# An antibody Fv against the Micromonospora flavin reductase RutF

The starting design is an antibody Fv sitting across a loop and the neighbouring helices of RutF, a flavin reductase (DIM6/NTAB) family NADH-FMN oxidoreductase from Micromonospora. All structures and binding effects here are computed, and only experiment could confirm them.

The target, possibly one domain of the protein: MNEPPPAPASHQPLRPLWVCRIDAYPWPCADARLHLTAEFRGRTLALTLFLATHYVEALGDLHTIDPELGAPPDSRVLYERFLGWVPVRRHE

The starting design: VH: EVQLVESGGGLVQPGGSLRLSCAASGFTFSYYIMHWVRQAPGKGLEWVAGIATLVDKTYYADSVKGRFTISADTSKNTAYLQMNSLRAEDTAVYYCARKPLMTYSELDYWGQGTLVTVSS VL: DIQMTQSPSSLSASVGDRVTITCRASQDIDDRLAWYQQKPGKAPKLLISWGDRRYSGVPSRFSGSGSGTDFTLTISSLQPEDFATYYCQQDENHRLTFGQGTKVEIK

Modelled complex:
Amino acid sequence: MNEPPPAPASHQPLRPLWVCRIDAYPWPCADARLHLTAEFRGRTLALTLFLATHYVEALGDLHTIDPELGAPPDSRVLYERFLGWVPVRRHE
Amino acid sequence: EVQLVESGGGLVQPGGSLRLSCAASGFTFSYYIMHWVRQAPGKGLEWVAGIATLVDKTYYADSVKGRFTISADTSKNTAYLQMNSLRAEDTAVYYCARKPLMTYSELDYWGQGTLVTVSS
Amino acid sequence: DIQMTQSPSSLSASVGDRVTITCRASQDIDDRLAWYQQKPGKAPKLLISWGDRRYSGVPSRFSGSGSGTDFTLTISSLQPEDFATYYCQQDENHRLTFGQGTKVEIK
């Protein structure tokens, strides 16, 4: 093989539960957060919009899981999970 | 109704083997990590092993790695703990417990436990 | 691995007392901490998840606080049914560690 293949994306979410494919933690897991922070360095608004899109998708997915067997996360808890870790004012 | 029922405990000699079962019902099995936690008589809680069937991952405490094997049969909603090379310090009540993948790092339901005694 | 140190190991208290139990992690665990109550001969019962979130059906006299490395479980007014052993537990990569436990006894 003359050229290596591109490195696969590692810490991606597995729908519909939105757990990390690698570590089974709720996505974004710690490693995903580190990778996203590096990828979006200097572009905090872009990161926020990316995560907001995923939050909306996760909210939809998690509300289709049988709530009788376990309630989906509170929307505030899910918001904090997806968006609450993003440092906004410190960079500005 | 969520239920977790452990079975397979008993008296075994050192060096012996035992297989514990945890039969689960009332929830979607693959949406949880199944854990085994043990408690020696008069002692605290000690995590033993966990299995996340959704991503095919297993996890072991250092004290049991290489001797114990956690597995699951998703068609039967049952987790298993194969315990080999048993030692006196493995004597404990063994609980199975579930951890939701959707929320947080908490064991929200526990079985009643099954007693394993390793003694000559 | 992450170590969890509970304090105190035991305490004696009277009905109506305010009881505080602490748990310290050897490294930052964010909010990935749970508290359990265990009575003799019974399985543990979840009280608090994520450091401060009461599980369904847990009385409001139980509260949790803290993040990072230092966490506290508080019972605002101890009741007779609260005499038990309490454990904290952390989660790192689905590897769990429990504190050694805190036994709460009647004075």
């Amino acid at each position: 093989m003359n050229e290596p293949p591109p490195a696969p994306a590692s810490h991606q979410p597995l729908r519909p539960l939105w757990v990390c494919r690698i570590d089974a933690y709720p996505w974004p897991c710690a490693d995903a957060r580190l990778h996203l922070t590096a990828e979006f360095r200097g572009r905090t608004l872009a990161l926020t919009l990316f995560l907001a899109t995923h939050y909306v998708e996760a909210l939809g997915d998690l509300h289709t899981i049988d709530p009788e067997l376990g309630a989906p996360p509170d929307s505030r808890v899910l918001y904090e999970r997806f968006l609450g870790w993003v440092p906004v004012r410190r960079h500005e | 109704e969520v239920q977790l029922v452990e079975s397979g405990g008993g008296l075994v000699q050192p060096g012996g083997s035992l297989r514990l079962s945890c039969a689960a019902s009332g929830f979607t099995f693959s949406y949880y990590i199944m854990h085994w936690v043990r408690q020696a008589p008069g002692k605290g809680l000690e995590w033993v092993a966990g299995i996340a069937t959704l991503v095919d991952k297993t996890y072991y405490a250092d004290s049991v790695k290489g001797r114990f094997t956690i597995s699951a049969d998703t068609s039967k909603n049952t987790a298993y703990l194969q315990m080999n090379s048993l030692r006196a310090e493995d004597t404990a009540v063994y609980y199975c417990a579930r951890k939701p993948l959707m929320t947080y790092s908490e064991l929200d339901y526990w079985g009643q436990g099954t007693l394993v005694t390793v003694s000559s | 691995d992450i170590q969890m140190t509970q304090s105190p190991s035991s305490l004696s208290a009277s009905v109506g007392d305010r009881v505080t139990i602490t748990c310290r992690a050897s490294q930052d665990i964010d909010d990935r901490l749970a508290w359990y109550q265990q009575k003799p001969g019974k399985a543990p019962k979840l009280l608090i998840s994520w450091g401060d979130r009461r599980y369904s059906g847990v009385p409001s006299r139980f509260s949790g606080s803290g993040s990072g490395t230092d966490f506290t479980l508080t019972i605002s007014s101890l009741q007779p049914e609260d005499f038990a052993t309490y454990y904290c537990q952390q989660d790192e990569n689905h590897r769990l560690t429990f504190g050694q436990g805190t036994k709460v006894e009647i004075k």

Numbering runs sequentially along each chain, without an antibody scheme, and binder residues are labelled heavy or light.

The heavy chain covers a largely hydrophobic surface. Heavy Tyr31, Leu54, Val55 and Leu101 between them meet target Leu14, Leu17, Ala24 and Ile65, while heavy Met102 reaches target Leu62. Light Arg32, Asp91 and His94 gather around target Tyr25 in the loop. Over on a helix, light Arg53 lies against target Val77, close to the like charge of target Arg76.

## CDR-H3 and the hydrophobic surface

Round 1 is heavy Tyr104Gly, and carrying it, the Fv is predicted to bind more weakly than the starting design. The tyrosine has no consistent target contact, and the glycine variant cannot be placed reliably, so contacts offer no explanation. Glycine may simply leave the loop too flexible.

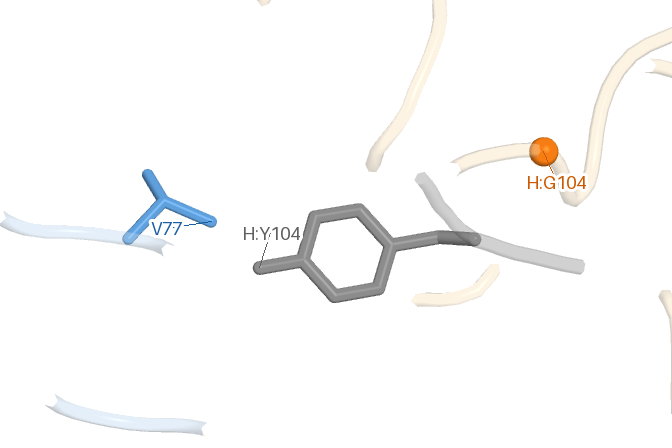
Heavy Tyr104Gly near target Val77, with the old side chain in gray, the new residue in orange and the target in blue. The close-ups each come from a single predicted structure, whose polar contacts are dashed; a bond that most other predictions lack is treated as absent in the text.

With heavy Met102Ala in place in round 2, the modelled Fv far outbinds the starting design, and the substitution is kept. Alanine retains the backbone hydrogen bond to target Arg81 and rests on target Leu17, whereas methionine lay against target Leu62. Heavy Tyr104 now settles onto target Arg81. Heavy Thr103 leaves target Pro73, and hydrogen bonds from heavy Tyr32 and light His94 to the target backbone are lost. The likely reading is that methionine is too bulky here and a methyl group lets the loop seat better.

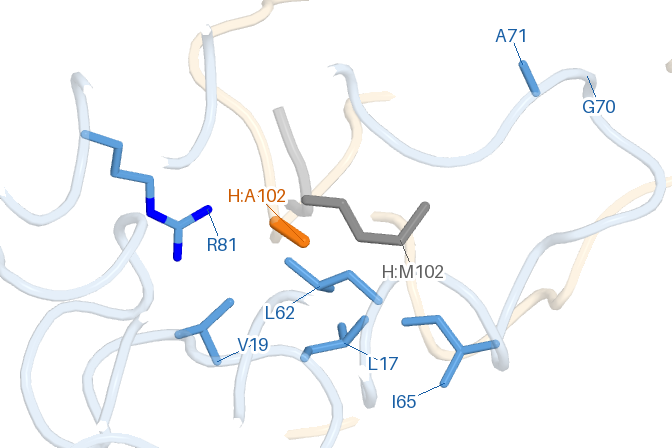
Heavy Met102Ala among target Leu17, Val19, Leu62, Ile65 and Arg81.

## The light chain at the target's loop and helix

Given light Glu92Tyr in round 3, predicted binding drops below the best design so far. The glutamate only grazes target Tyr25, while the tyrosine hydrogen-bonds to it through its backbone. Next door, however, light Asp91 loses a hydrogen bond to the same residue, suggesting that the ring disturbs how CDR-L3 sits.

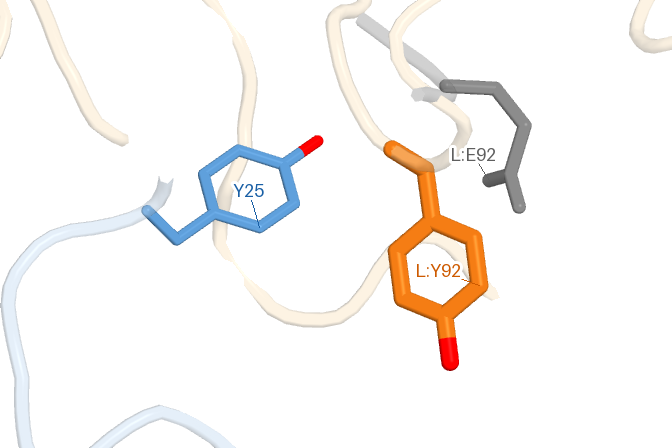
Light Glu92Tyr beside target Tyr25.

Carrying light Asp31Lys in round 4, the Fv is predicted to bind more strongly than the best design so far, and the lysine is carried forward. The aspartate has no lasting contact, whereas lysine forms a salt bridge with target Glu80, despite approaching target Arg76. Light Trp50 gains packing on target Val77 and a hydrogen bond to target Glu80, and heavy Tyr104 reaches target Tyr25. Heavy Ala102 leaves target Leu17, and light His94 loses a backbone hydrogen bond to target Tyr25. Removing a negative charge near the target's glutamate plausibly helps this edge close.

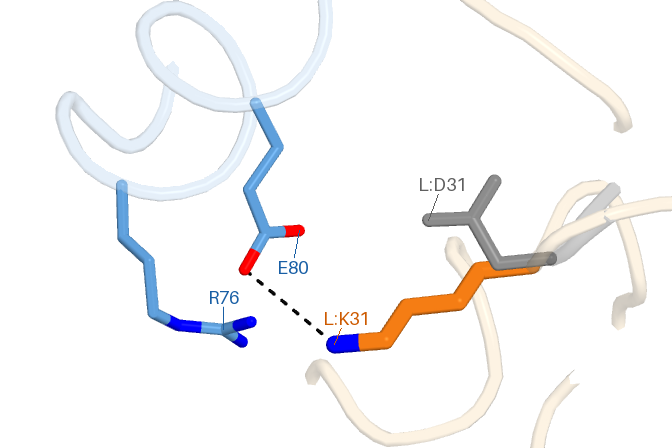
Light Asp31Lys with target Arg76 and Glu80, the old binder superimposed on the new pose.

## CDR-H1 and CDR-H3 around the target's leucines

With heavy Ile33Phe in place in round 5, the modelled Fv falls far short of the best design so far. Isoleucine makes no regular target contact, and the ring merely brushes target Ala24. Heavy Ala102 and Thr103 regain some packing, but heavy Tyr104, light Asp91 and light His94 all lose interactions with target Tyr25. The extra bulk may displace the neighbouring binder loops.

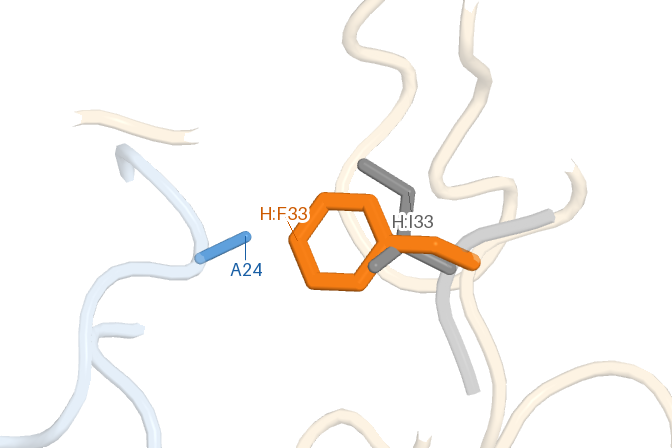
Heavy Ile33Phe next to target Ala24.

Round 6 brings heavy Pro100Phe, and predicted binding rises, making this the best design so far. Proline has no stable hold on the target, while phenylalanine lies against target Leu17, Leu62 and Leu69. Light Arg53 also comes back against target Val77, near target Arg76. A large nonpolar ring suits a cluster of leucines, and covering them probably accounts for the gain.

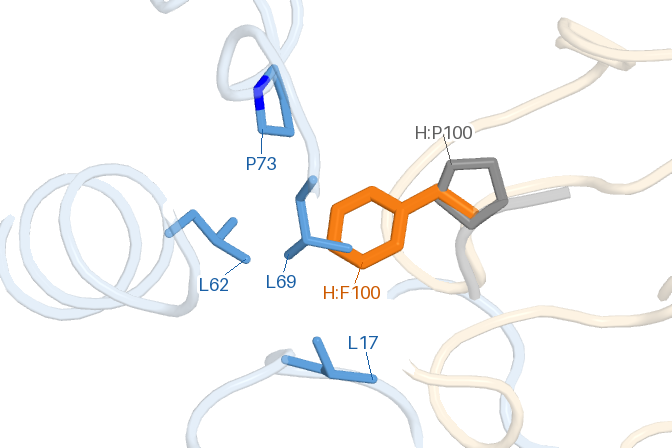
Heavy Pro100Phe with target Leu17, Leu62, Leu69 and Pro73.

Round 7 tries heavy Ile33Phe on this new background, and carrying it, the Fv is expected to bind far more weakly than the best design so far. Neither side chain holds a target contact. Heavy Leu54 and Lys57 pick up contacts on the target loop, but heavy Phe100 loses target Leu69 and light Asp91 stops packing against target Tyr25. Crowding within the binder again seems likely.

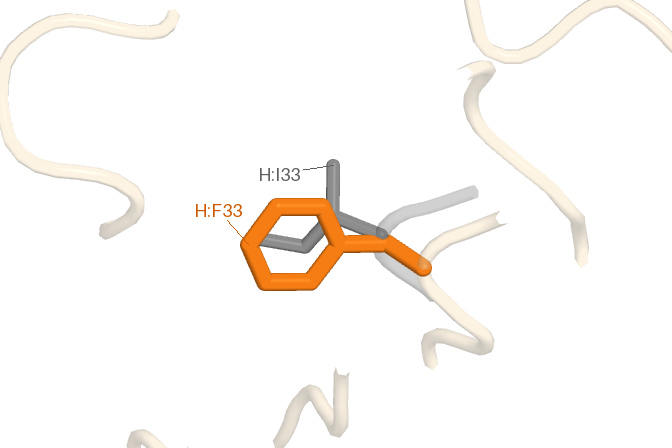
Heavy Ile33Phe, with no target residue near enough to be drawn.

With heavy Tyr32Phe in place in round 8, the modelled Fv appears to match the best design so far, and tyrosine stays. Either ring rests on target Leu69, so the hydroxyl seems dispensable. Light Arg53 moves away from target Arg76 and Val77 at no evident net cost.

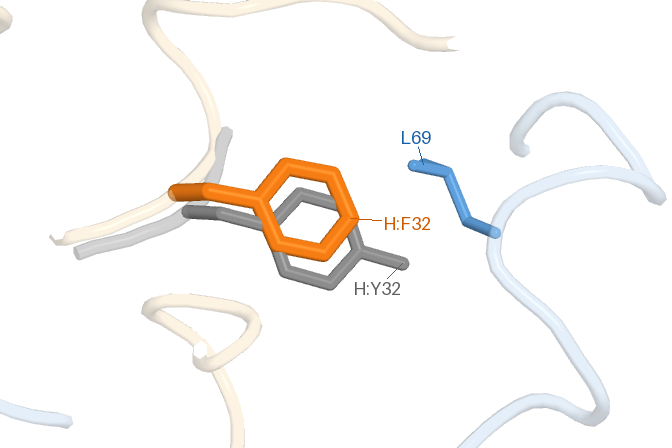
Heavy Tyr32Phe beside target Leu69.

## CDR-L1 and the charged helix

Given light Lys31His in round 9, predicted binding stays level with the best design so far, which keeps its lysine. Histidine makes no persistent contact, so the salt bridge to target Glu80 goes, as does the hydrogen bond from light Trp50 to that residue. Heavy Tyr32 regains its bond to the backbone of target Leu69, which may compensate. The salt bridge itself appears optional.

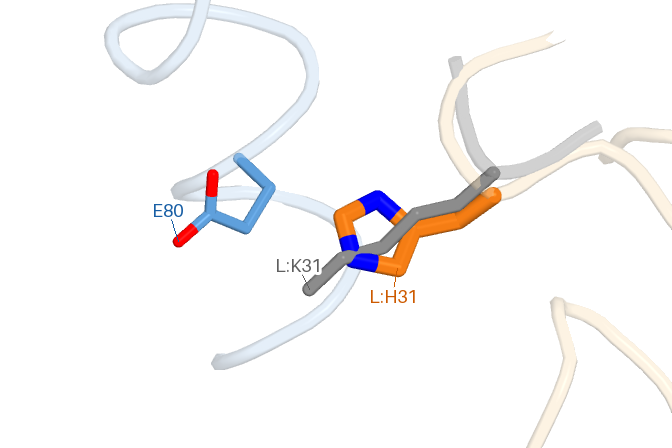
Light Lys31His near target Glu80.

Carrying the reversion light Lys31Asp in round 10, the Fv is predicted to be a weaker binder than the best design so far. The salt bridge to target Glu80 disappears with nothing in its place, and light Arg53 leaves target Val77. Since histidine also lacks the bridge and is tolerated, repulsion between aspartate and the target's glutamate is the likelier cause.

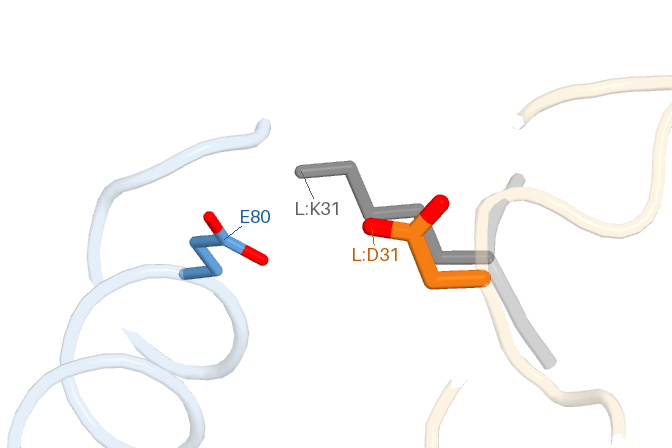
Light Lys31Asp near target Glu80.

## The binder loops around target Ala24, Tyr25 and Pro26

With heavy Tyr104Gln in place in round 11, the modelled Fv greatly underperforms the best design so far. By now the tyrosine lies against target Tyr25, Pro26 and Arg81, spanning loop and helix. Glutamine keeps only the proline. Despite new packing by heavy Lys57 and light Asn93, light Lys31 and Trp50 both let go of target Glu80. The ring may therefore help position the light chain too.

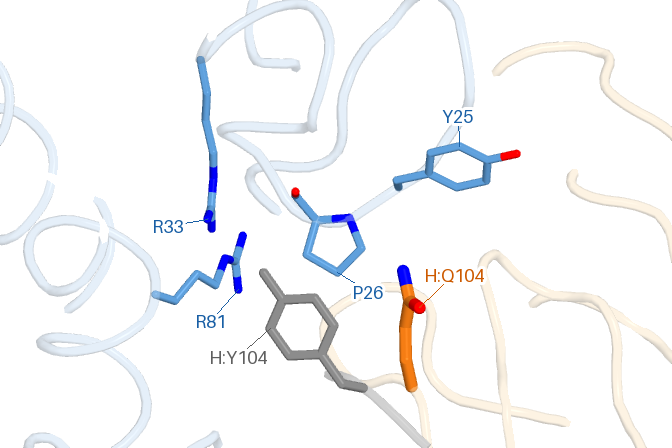
Heavy Tyr104Gln with target Tyr25, Pro26, Arg33 and Arg81.

In round 12, given light Asp91Ser, computed binding drops relative to the best design so far. Serine preserves the backbone hydrogen bond to target Tyr25 but loses the packing against it. Heavy Tyr104 also comes off that tyrosine, and heavy Leu101 and Ala102 alter their contacts with the target's leucines. The aspartate side chain seems to support both the target ring and the adjacent CDR-H3.

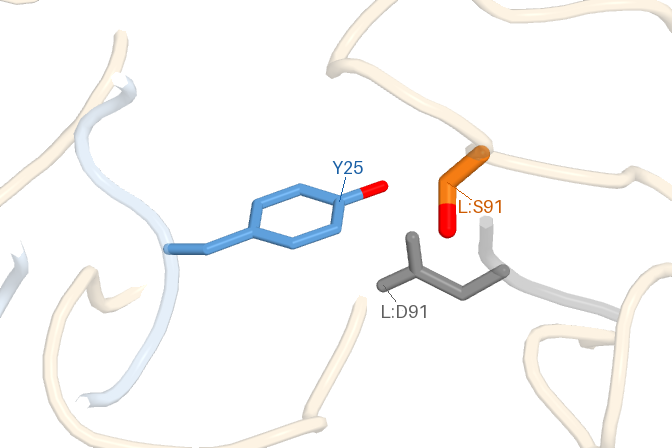
Light Asp91Ser beside target Tyr25.

Carrying light Asp91Tyr in round 13, the Fv is expected to bind less well than the best design so far. Both the hydrogen bond and the packing with target Tyr25 vanish. The heavy chain finds other contacts along the target loop, but heavy Tyr104 leaves target Arg81 and the light Lys31 salt bridge breaks. With a smaller and a larger residue both disfavored, the site probably needs aspartate's size, its charge, or both.

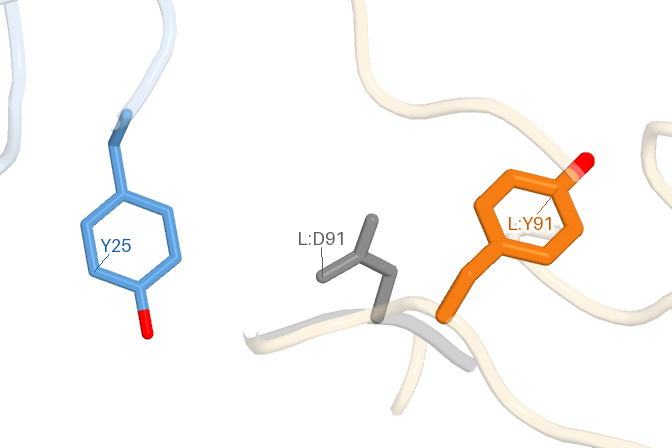
Light Asp91Tyr beside target Tyr25.

With heavy Tyr104Met in place in round 14, the modelled Fv trails the best design so far by a wide margin. Methionine touches target Tyr25, Pro26 and Arg81 just as tyrosine does, so its own contacts do not explain the result. Nearby, light Asp91 loses its packing on target Tyr25, and light His94 its bonds to the backbone of target Asp23 and Tyr25. A flexible chain may brace this region less well than a flat ring.

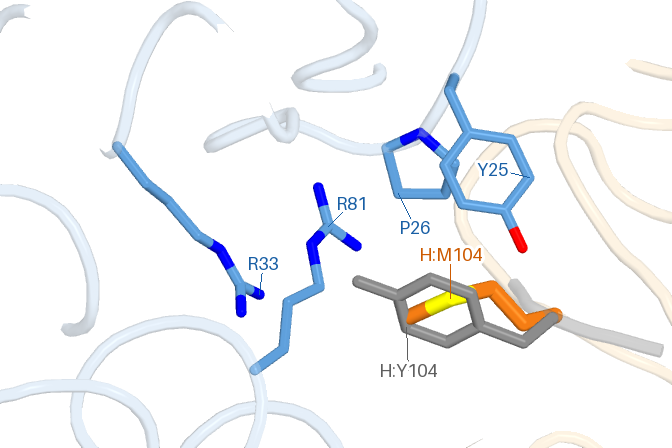
Heavy Tyr104Met with target Tyr25, Pro26, Arg33 and Arg81.

Round 15 is light His94Trp, and predicted binding drops far below the best design so far. Histidine hydrogen-bonds to the backbone of target Asp23, Ala24 and Tyr25. Tryptophan offers only packing, against target Ala24, Tyr25 and Pro26, and polar contacts from light Asp91, Lys31 and Trp50 go too. This stretch of backbone apparently prefers a compact polar partner to a larger nonpolar surface.

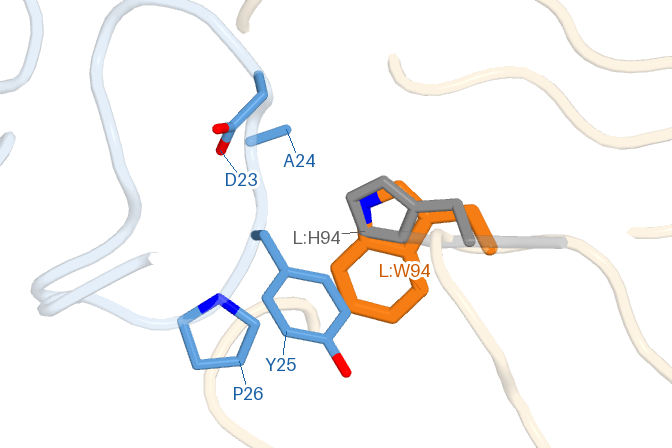
Light His94Trp along target Asp23, Ala24, Tyr25 and Pro26.

Carrying heavy Ala52Trp in round 16, the Fv is predicted to be a far weaker binder than the best design so far. Alanine just skims target Ala24, whereas tryptophan presses against target Leu14, Val19 and Ala24, and the pose shifts. Although other contacts form, heavy Phe100 and Leu101 lose target Leu17, and heavy Val55 loses target Ala24. The indole seems to make room for itself at its neighbours' expense.

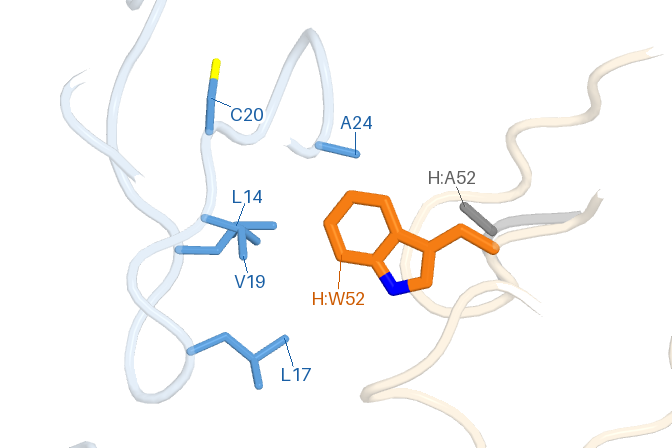
Heavy Ala52Trp with target Leu14, Leu17, Val19 and Ala24, the old binder superimposed on the new pose.

With heavy Tyr104Asp in place in round 17, the modelled Fv falls far behind the best design so far. Packing against target Tyr25, Pro26 and Arg81 gives way to a glancing touch on target Val77, and no salt bridge to the arginine appears. Light Lys31 and Asp91 also lose polar contacts. A short, charged side chain presumably cannot fill the ring's space and is costly to bury.

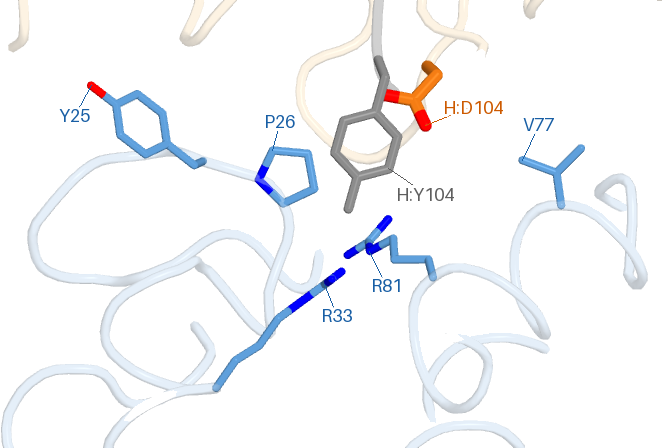
Heavy Tyr104Asp with target Tyr25, Pro26, Val77 and Arg81.

Given heavy Tyr104Trp in round 18, predicted binding drops against the best design so far. Tryptophan keeps the contacts with target Tyr25, Pro26 and Arg81, while light Arg53 withdraws from target Arg76 and Val77. That withdrawal was tolerated in round 8, so the contacts leave the loss unexplained. The penalty is smaller than with glutamine, methionine or aspartate, suggesting that an aromatic ring helps and tyrosine fits best.

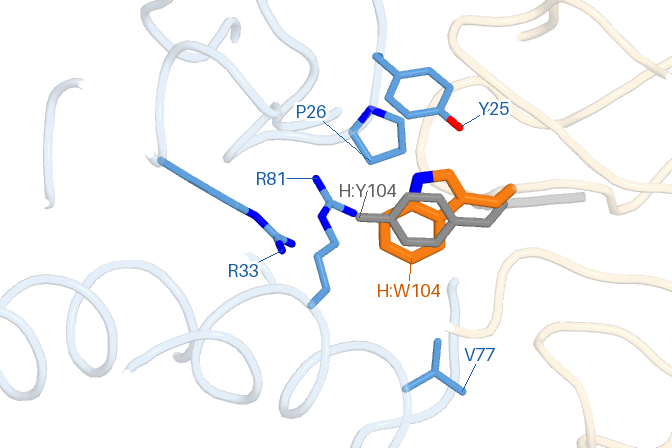
Heavy Tyr104Trp with target Tyr25, Pro26, Val77 and Arg81.

## The whole interface

The best design overall comes from round 6 and combines heavy Met102Ala, light Asp31Lys and heavy Pro100Phe. It is predicted to bind far better than the start, with a confidently modelled interface.

Its sequence: VH: EVQLVESGGGLVQPGGSLRLSCAASGFTFSYYIMHWVRQAPGKGLEWVAGIATLVDKTYYADSVKGRFTISADTSKNTAYLQMNSLRAEDTAVYYCARKFLATYSELDYWGQGTLVTVSS VL: DIQMTQSPSSLSASVGDRVTITCRASQDIDKRLAWYQQKPGKAPKLLISWGDRRYSGVPSRFSGSGSGTDFTLTISSLQPEDFATYYCQQDENHRLTFGQGTKVEIK

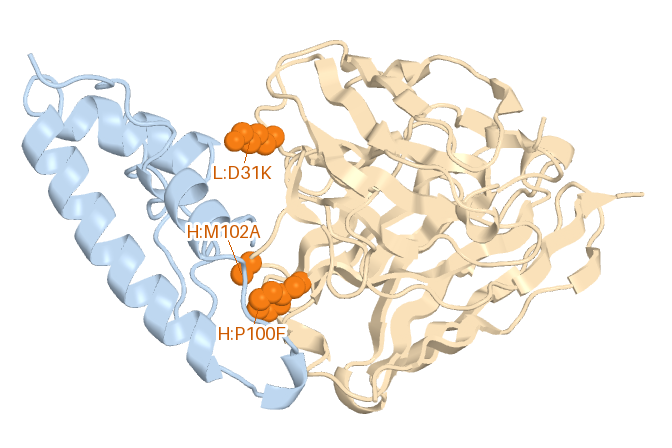
The final complex, with the target in pale blue, the binder in pale orange and the side chains changed from the start as orange spheres.

Over target Leu17, Leu62 and Leu69, the predictions favor a hydrophobic CDR-H3 with its bulk carefully placed: phenylalanine at heavy 100, the existing leucine at heavy 101 and a small alanine at heavy 102. They favor tyrosine at heavy 104 to span target Tyr25, Pro26 and Arg81. Along the target loop they prefer compact polar residues, with light His94 bonding to the backbone and light Asp91 holding target Tyr25. Near target Glu80, lysine or histidine serves at light 31, and against target Leu69, tyrosine or phenylalanine serves at heavy 32.

The predictions disfavor aspartate at light 31, the loss of the ring at heavy 104, and the bulky aromatics tried at heavy 33 and 52 and light 91, 92 and 94. An added ring is favored where it reaches the target's leucines while leaving the contacts around target Tyr25 intact.